# Side-chain replacements in a minibinder against an HNH domain-containing protein

The target is an HNH domain-containing protein, possibly a single domain of it.

Target sequence: MTDKELDHYNKQQYKKMLAKIKEDSGCVDCGISNHIILDFDHIRDKKYNVSRMIHDGFSWKAIKKEIEKCEVVCANCHRIRTHNRLAG

Starting binder sequence: MAEEQIEILDEIIELLEDLAEELEEGGEYDFVEIARDIQMFVKIIRRQVPKTSPESQKRKLRNIKALIDIIADFVGHNSPDAKEIQELFDKLIA

Backbone model:
């Protein structure tokens, strides 16, 4: 097992775990649970973009800590939230 | 020492067998697969102990431990086998 192969394996497991977290939560606004259309929406203290953290080599503990600042929302509800924040 | 590292790795391999059985009894078959993969990775590292730089080995061990951390997070902090495996990895990486 090369370092590259192990890094790839770990990143794939992190992606699977994020998908599981999204699916288990479902969209907090509408309840849809298809992880493919679910995003992590920050509700406080955004430090990192969760979708980039795996690629950027962050530890699982760091990713989990950032997710604690988020709610899971689908793309439609996320777009509505973003509109409402800007429209204020 | 290399001999002490091999003893710790052998203990981890044994504990991973116990963890995989525990996960299987709980019906967590995806995590059984991950535990078996980790065990295979640890066996590979064990064979390479006399041939691999300490830094390269510690980097691989840190990455493999991250997979144990995933299993531990899923089963909760109440899995004694997962916790003991984490502690043994910490000894190897220290």
């Amino acid at each position: 097992m090369t370092d590259k192969e192990l890094d790839h394996y770990n990143k794939q497991q992190y992606k699977k775990m994020l998908a599981k977290i999204k699916e288990d939560s479902g969209c907090v606004d509408c309840g849809i649970s298809n992880h493919i259309i679910l995003d992590f929406d920050h509700i406080r203290d955004k430090k990192y973009n969760v979708s980039r953290m795996i690629h950027d080599g962050f530890s699982w503990k760091a990713i989990k800590k950032e997710i604690e600042k988020c709610e899971v929302v689908c793309a439609n509800c996320h777009r509505i939230r973003t509109h409402n924040r800007l429209a204020g | 020492m290399a001999e002490e590292q091999i003893e710790i790795l052998d203990e981890i391999i044994e504990l991973l067998e116990d963890l995989a059985e525990e996960l299987e009894e709980g019906g967590e078959y995806d995590f059984v697969e991950i535990a078996r993969d980790i065990q295979m990775f640890v066996k590979i590292i064990r064979r390479q102990v006399p041939k691999t730089s300490p830094e390269s080995q510690k980097r691989k061990l840190r990455n493999i431990k991250a997979l144990i951390d995933i299993i531990a997070d899923f089963v909760g902090h109440n899995s004694p086998d997962a916790k003991e495996i984490q502690e043994l990895f910490d000894k190897l990486i220290a």

All structures and outcomes here are computed by a structural model, so the effects are likely but experimentally unverified.

## Step 1: p.Arg59Tyr and p.Ile64Met

Both replacements sit in binder helix 3, where Arg59 forms a salt bridge with target Asp7 and Ile64 rests against target Leu6. The pair is predicted to be tolerated, scoring level with the parent sequence (the best design so far), which stays unchanged.

Tyr59 lies against target Asp3, and Met64 keeps the Leu6 contact. Elsewhere, binder Asn63 gains a hydrogen bond to target Asn10, while binder Phe74 loses target Lys20. The Asp7 salt bridge seems dispensable, though gains and losses could be cancelling.

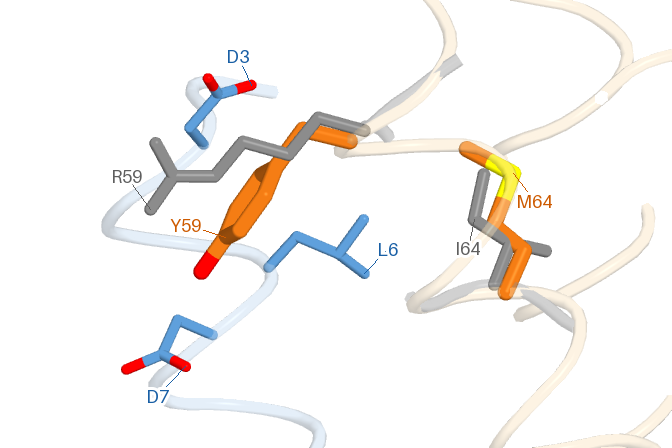
Replacements p.Arg59Tyr and p.Ile64Met near target Asp3, Leu6 and Asp7, with old side chains in gray, new ones in orange and target residues in blue. In every panel, a dashed line is a polar contact in that particular model; only those that persist from model to model count as bonds in the text.

## Step 2: p.Asp37Trp

Asp37, in binder helix 2, lies against target Tyr9 and hydrogen-bonds to it. Tryptophan here is predicted to be severely damaging and is not kept.

The model cannot place this variant on the target with confidence. Probably the large indole fits poorly where a short carboxylate sat, and it cannot accept a hydrogen bond as aspartate does.

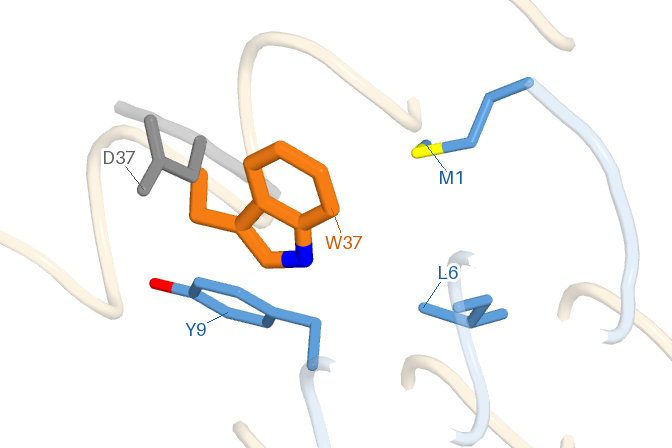
Replacement p.Asp37Trp, with target Met1, Leu6 and Tyr9.

## Step 3: p.Phe31His and p.Phe41His

In binder helix 2, Phe31 touches target Met17, and Phe41 nestles among target Met1, Leu6 and Tyr9. With histidine at both positions, the modelled interaction gets much weaker, and the parent sequence stands.

No reliable binding arrangement emerges. Histidine is smaller and more polar than phenylalanine, so it presumably covers these greasy surfaces less well. Either replacement, or both, could be responsible.

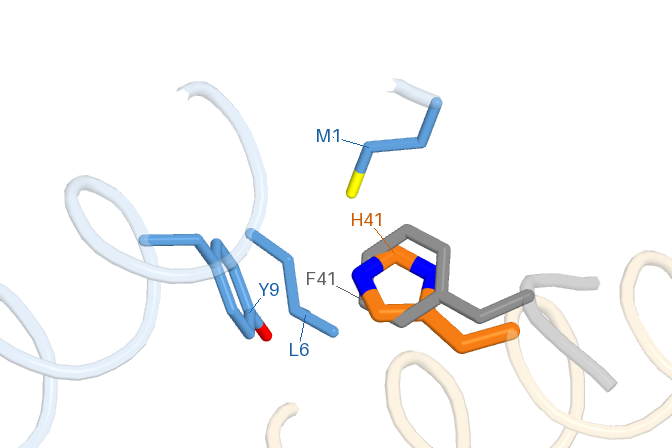
Replacement p.Phe41His beside target Met1, Leu6 and Tyr9.

## Step 4: p.Ile70Met

Ile70, in binder helix 3, meets target Tyr14, Met17 and Trp60. Methionine is predicted to strengthen binding, and this variant becomes the parent sequence.

Met70 keeps those neighbours and also reaches target Gln13. Its longer, unbranched side chain likely adapts better to this aromatic and sulfur-containing patch while remaining nonpolar.

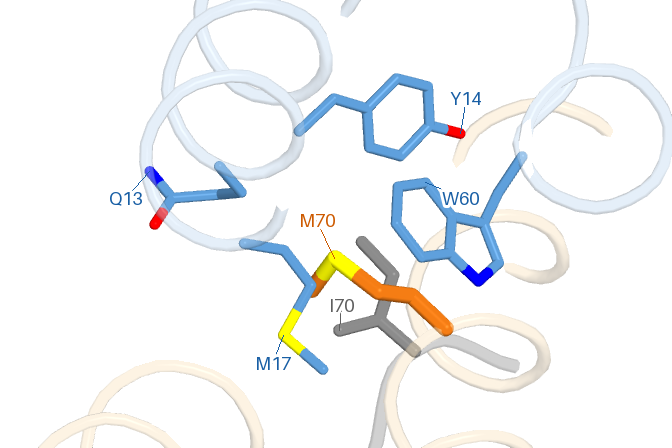
Replacement p.Ile70Met among target Gln13, Tyr14, Met17 and Trp60.

## Step 5: p.Phe74Met

One turn along binder helix 3, Phe74 contacts target Met17 and Lys20 in the current parent sequence. The methionine variant scores above it and is carried forward.

Met74 retains target Met17 and trades Lys20 for Ile21 and Trp60. A flexible chain can apparently reach hydrophobic surface that the rigid ring misses, joining Met70 on the same patch.

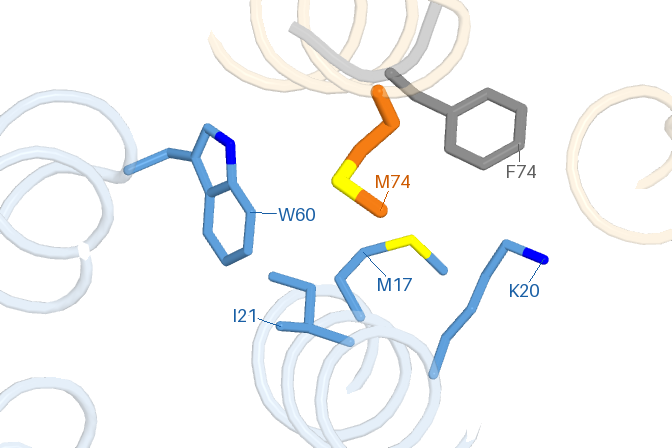
Replacement p.Phe74Met, with target Met17, Lys20, Ile21 and Trp60.

## Step 6: p.Ile34Tyr

Ile34, in binder helix 2, sits against target Gln13. Tyrosine is predicted to weaken binding sharply, so isoleucine stays.

Tyr34 still touches Gln13 and adds target Met17, so the contacts alone do not explain the drop. The ring may crowd a region already occupied by binder Phe31 and Met70. Touching more of the target need not mean fitting it better.

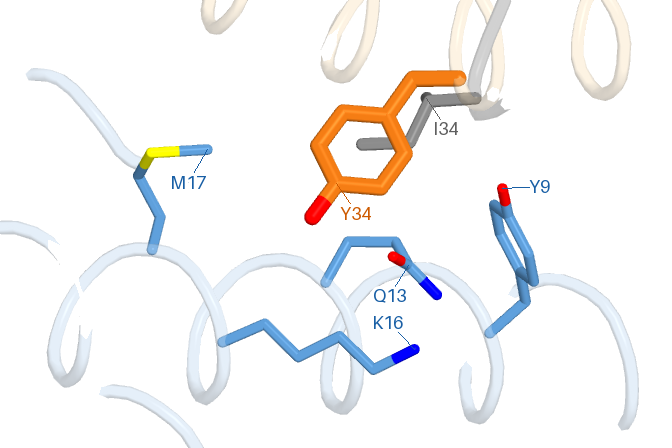
Replacement p.Ile34Tyr near target Tyr9, Gln13, Lys16 and Met17.

## Step 7: p.Met70Gln

Binder Met70 is surrounded by target Gln13, Tyr14, Met17 and Trp60. The glutamine variant scores far below the parent sequence and is dropped.

Its position on the target becomes uncertain. Glutamine is about as long as methionine, but its amide is costly to bury without hydrogen-bond partners. Since isoleucine also supports a modelled complex, nonpolar character seems to be the main requirement, with shape refining the fit.

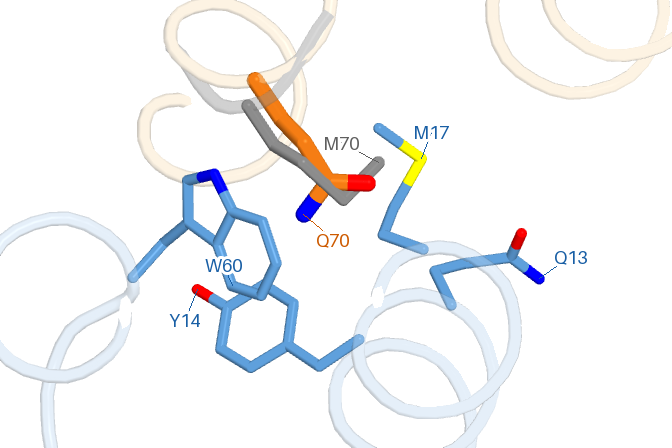
Replacement p.Met70Gln, with target Gln13, Tyr14, Met17 and Trp60.

## Step 8: p.Ser79Ala

Ser79 lies in a binder loop and has no lasting contact with the target. Alanine is predicted to be tolerated, with no gain, and the parent sequence is retained.

Ala79 is equally uninvolved, which probably explains why losing the hydroxyl matters so little.

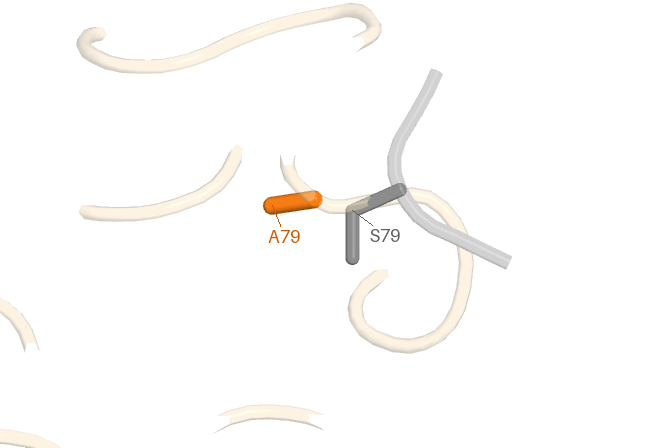
Replacement p.Ser79Ala, with no target residue close enough to draw.

## Step 9: p.Arg59Glu and p.Lys60Phe

In the current parent sequence, binder Arg59 touches target Asp3. Its helix 3 neighbour Lys60 runs along target Met1, Thr2, Asp3 and Leu6 and forms a salt bridge with Asp3. Replacing both is predicted to be highly damaging, and neither replacement is kept.

The model finds no dependable placement. Two positive charges disappear and a negative one arrives near target Asp3 and Asp7, plausibly turning attraction into repulsion. The separate effects are unknown.

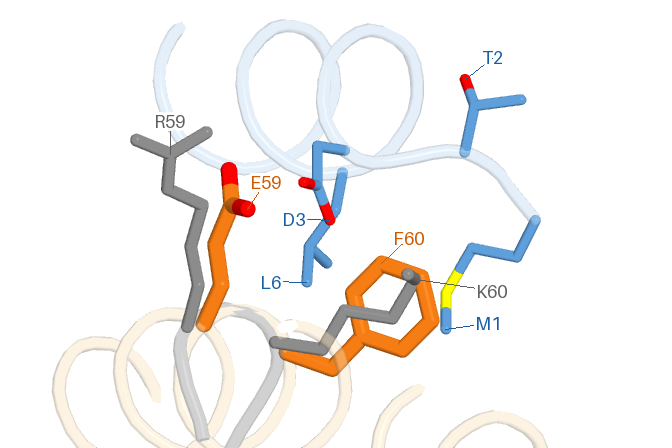
Replacements p.Lys60Phe and p.Arg59Glu laid onto the earlier design's pose, with target Met1, Thr2, Asp3 and Leu6.

## Step 10: p.Ile44Phe and p.Asn63Leu

Ile44, in binder helix 2, only grazes target Met1. Asn63, in helix 3, touches target Leu6 and has a backbone hydrogen bond with target Asn10. The modelled interaction gets stronger with this pair, and both enter the parent sequence.

Phe44 makes fuller contact with Met1. Leu63 lies against Leu6 and target Asp7, and the backbone hydrogen bond survives. Better nonpolar coverage of the target's N-terminal region is a reasonable explanation, but neither replacement can be credited alone.

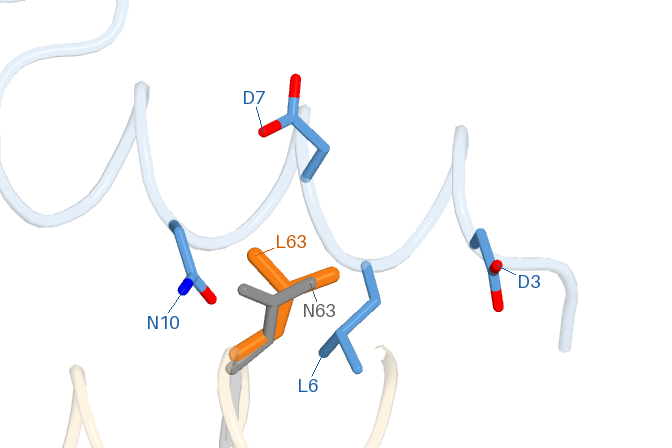
Replacement p.Asn63Leu beside target Asp3, Leu6, Asp7 and Asn10.

## Step 11: p.Leu63Lys and p.Met74Phe

Binder Leu63 contacts target Leu6 and Asp7, with the backbone hydrogen bond to Asn10, while binder Met74 contacts target Met17, Ile21 and Trp60. This variant scores below the parent sequence and is set aside.

Lys63 keeps the leucine's contacts, reaches target Asp3 and forms a salt bridge with Asp7. Phe74 returns to target Met17 and Lys20, and binder Asp73 loses its hydrogen bond and contact with Trp60. Step 5 suggests that phenylalanine accounts for at least part of the decline. Whatever the new salt bridge contributes, it does not rescue the pair.

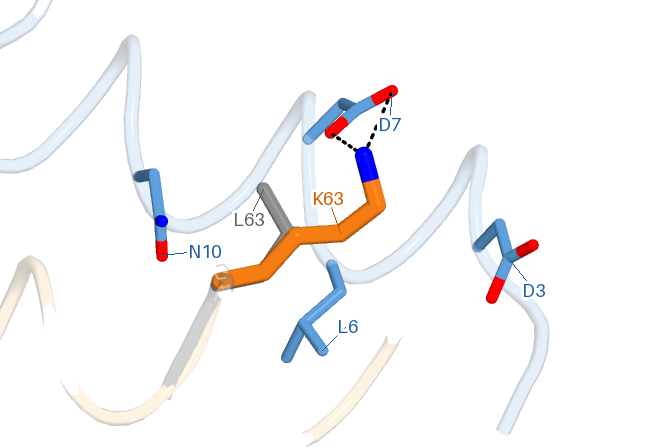
Replacement p.Leu63Lys, with target Asp3, Leu6, Asp7 and Asn10.

## Step 12: p.Asp69His

Asp69, in binder helix 3, makes no persistent target contact. Histidine leaves predicted binding essentially unchanged and is not adopted.

His69 just brushes target Trp60 and Lys61, probably too lightly to matter.

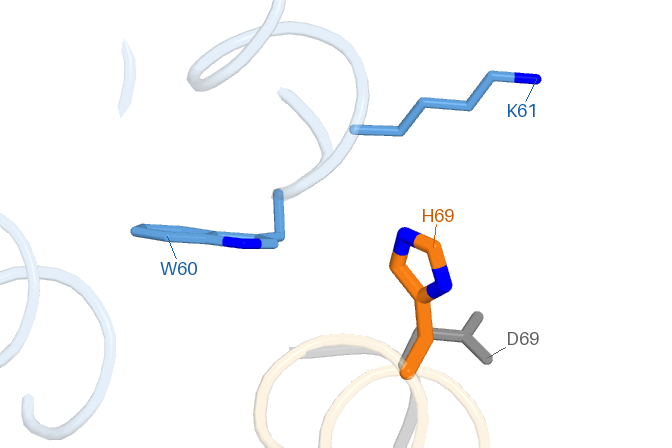
Replacement p.Asp69His near target Trp60 and Lys61.

## Step 13: p.Lys83Arg

Lys83 belongs to binder helix 4 and does not engage the target. The arginine variant scores about the same as the parent sequence, which remains in place.

Arg83 also stays clear of the target. Preserving a charge outside the interface would be expected to change little.

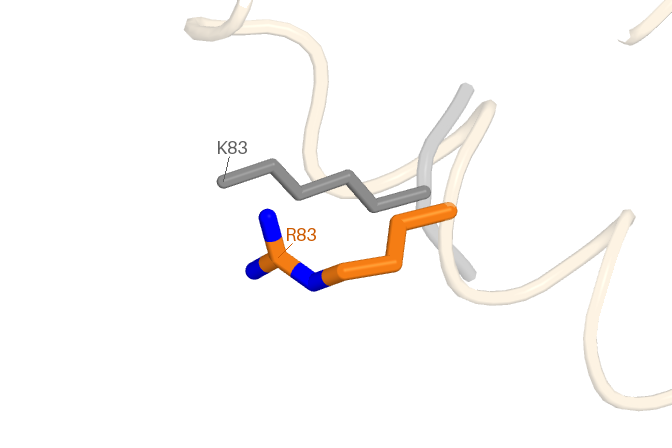
Replacement p.Lys83Arg, with no target residue within drawing range.

## Step 14: p.Arg59Asn and p.Ala66Leu

In binder helix 3, Arg59 now touches target Asp3 and forms a salt bridge with it, while Ala66 lightly contacts target Asn10 and Tyr14. Together, these replacements are predicted to weaken binding greatly, and both are discarded.

Asn59 hydrogen-bonds to Asp3, and Leu66 has a backbone hydrogen bond with Tyr14. However, binder Phe44 loses target Met1, and binder Leu63 loses target Asp7. Leucine may need more room than alanine's site offers and shift the binder. Position 59 accepted an uncharged residue in step 1, which points toward Leu66 without isolating it.

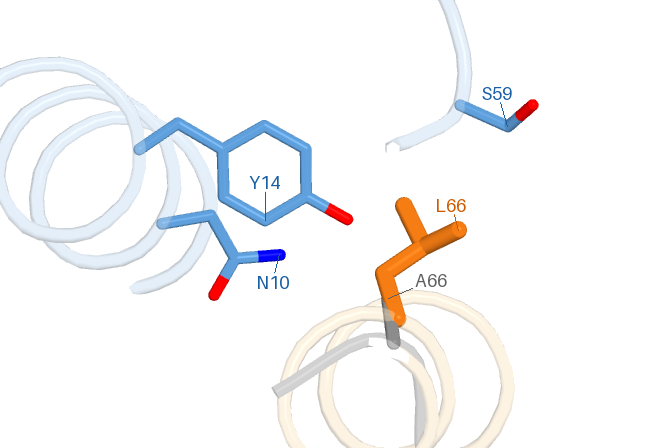
Replacement p.Ala66Leu, with target Asn10, Tyr14 and Ser59.

## Step 15: p.Asp30Glu

Asp30, in binder helix 2, has no regular partner on the target. Glutamate is predicted to be tolerated but offers no advantage, so aspartate stays.

The longer Glu30 just reaches target Lys20. Although the charges are complementary, such a glancing encounter at the rim probably adds little.

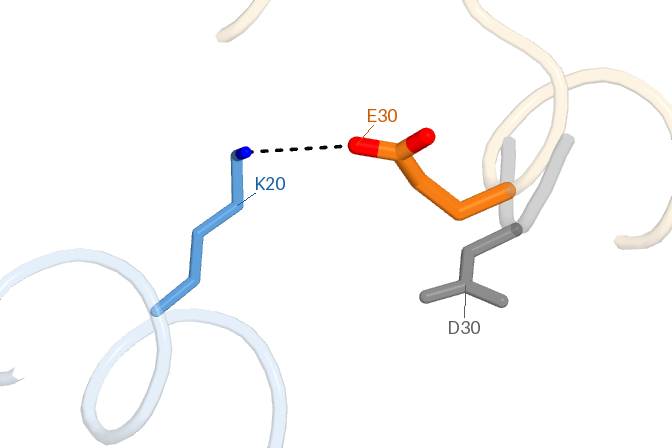
Replacement p.Asp30Glu near target Lys20.

## Step 16: p.Val49Ala and p.Asp69His

Neither Val49 in binder helix 2 nor Asp69 in helix 3 consistently touches the target. The modelled interaction holds steady with both replaced, and the parent sequence is unchanged.

Ala49 remains out of contact, and His69 again skims target Trp60 and Lys61. As histidine alone is neutral in step 12, shortening residue 49 appears neutral too.

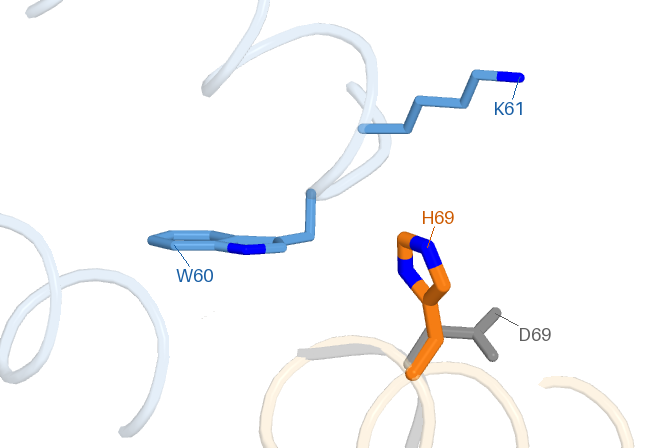
Replacement p.Asp69His, with target Trp60 and Lys61.

## Step 17: p.Phe41Tyr and p.Asp73Gln

Binder Phe41 sits among target Met1, Leu6 and Tyr9. Asp73, in binder helix 3, touches and hydrogen-bonds to target Trp60 and forms a salt bridge with target Lys64. The pair is predicted to weaken binding and is not carried forward.

Tyr41 keeps the same neighbours. Gln73 rests against Trp60 and Lys64 without either polar bond. The cost could come from placing a hydroxyl in a nonpolar cluster, from losing those bonds without compensation, or from both.

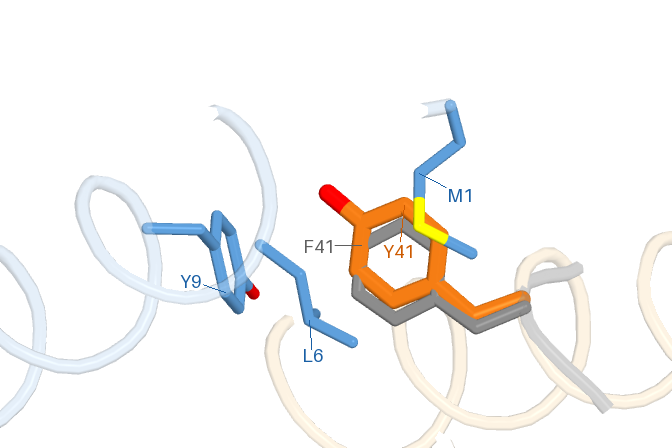
Replacement p.Phe41Tyr among target Met1, Leu6 and Tyr9.

## Step 18: p.Arg59His

Binder Arg59 lies against target Asp3 and pairs with its charge. Histidine scores on a par with the parent sequence, so arginine is retained.

His59 keeps the contact without the salt bridge. This agrees with step 1: a charge pair here seems optional, perhaps because binder Lys60 already pairs with Asp3.

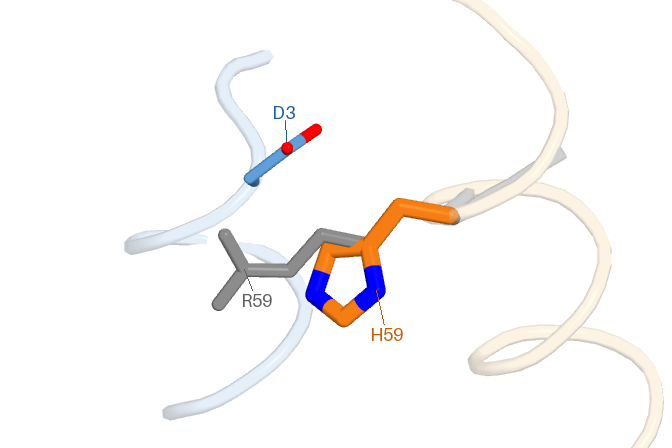
Replacement p.Arg59His beside target Asp3.

## Step 19: p.Asp73Met

Binder Asp73 contacts target Trp60, hydrogen-bonds to it and forms a salt bridge with target Lys64. Methionine is predicted to be tolerated, with no net improvement, and the parent sequence stands.

Met73 lies against target Trp60, Lys61 and Lys64. Binder Met74 gains contact with Lys64, while binder Met70 loses target Gln13. Nonpolar contact may make up for the lost polar bonds. Their dispensability here casts more suspicion on Tyr41 in step 17, although glutamine may simply compensate less well.

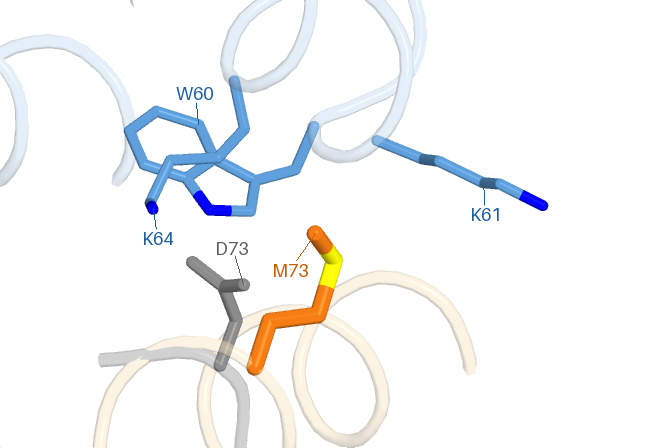
Replacement p.Asp73Met, with target Trp60, Lys61 and Lys64.

## The resulting design and what the target favors

The best design overall carries p.Ile44Phe, p.Asn63Leu, p.Ile70Met and p.Phe74Met. It scores far above the starting binder, and its interface is predicted with confidence.

Final binder sequence: MAEEQIEILDEIIELLEDLAEELEEGGEYDFVEIARDIQMFVKFIRRQVPKTSPESQKRKLRLIKALIDMIADMVGHNSPDAKEIQELFDKLIA

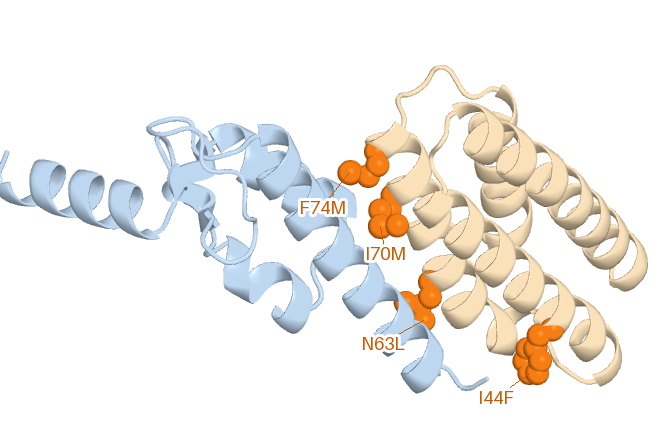
The whole final complex, with the target in pale blue, the binder in pale orange and side chains that differ from the start as orange spheres.

The predictions favor nonpolar coverage of two target patches by binder helices 2 and 3. Around target Tyr14, Met17, Ile21 and Trp60, flexible methionines at binder positions 70 and 74 give the clearest individual gains, with Phe31 alongside. Around target Met1, Leu6 and Tyr9, the favored set is binder Phe41, Phe44, Leu63 and Ile64, with Phe44 and Leu63 supported only as a pair. Binder Leu67 spans the middle at target Tyr9, Asn10 and Gln13, but is never varied.

Among the binder's polar residues, the predictions favor keeping Asp37 against target Tyr9 and, on less direct evidence, Lys60 against target Asp3. Position 59 accepts arginine or histidine, and position 73 accepts aspartate or methionine, so their salt bridges appear replaceable. The replacements tried at binder positions 30, 49, 69, 79 and 83 make little difference.

The predictions argue against large aromatics at binder positions 34 and 37 and a polar amide at 70. Paired replacements also suggest avoiding more polar rings at 31 and 41, extra bulk at 66, and a shift toward negative charge facing target Asp3 and Asp7.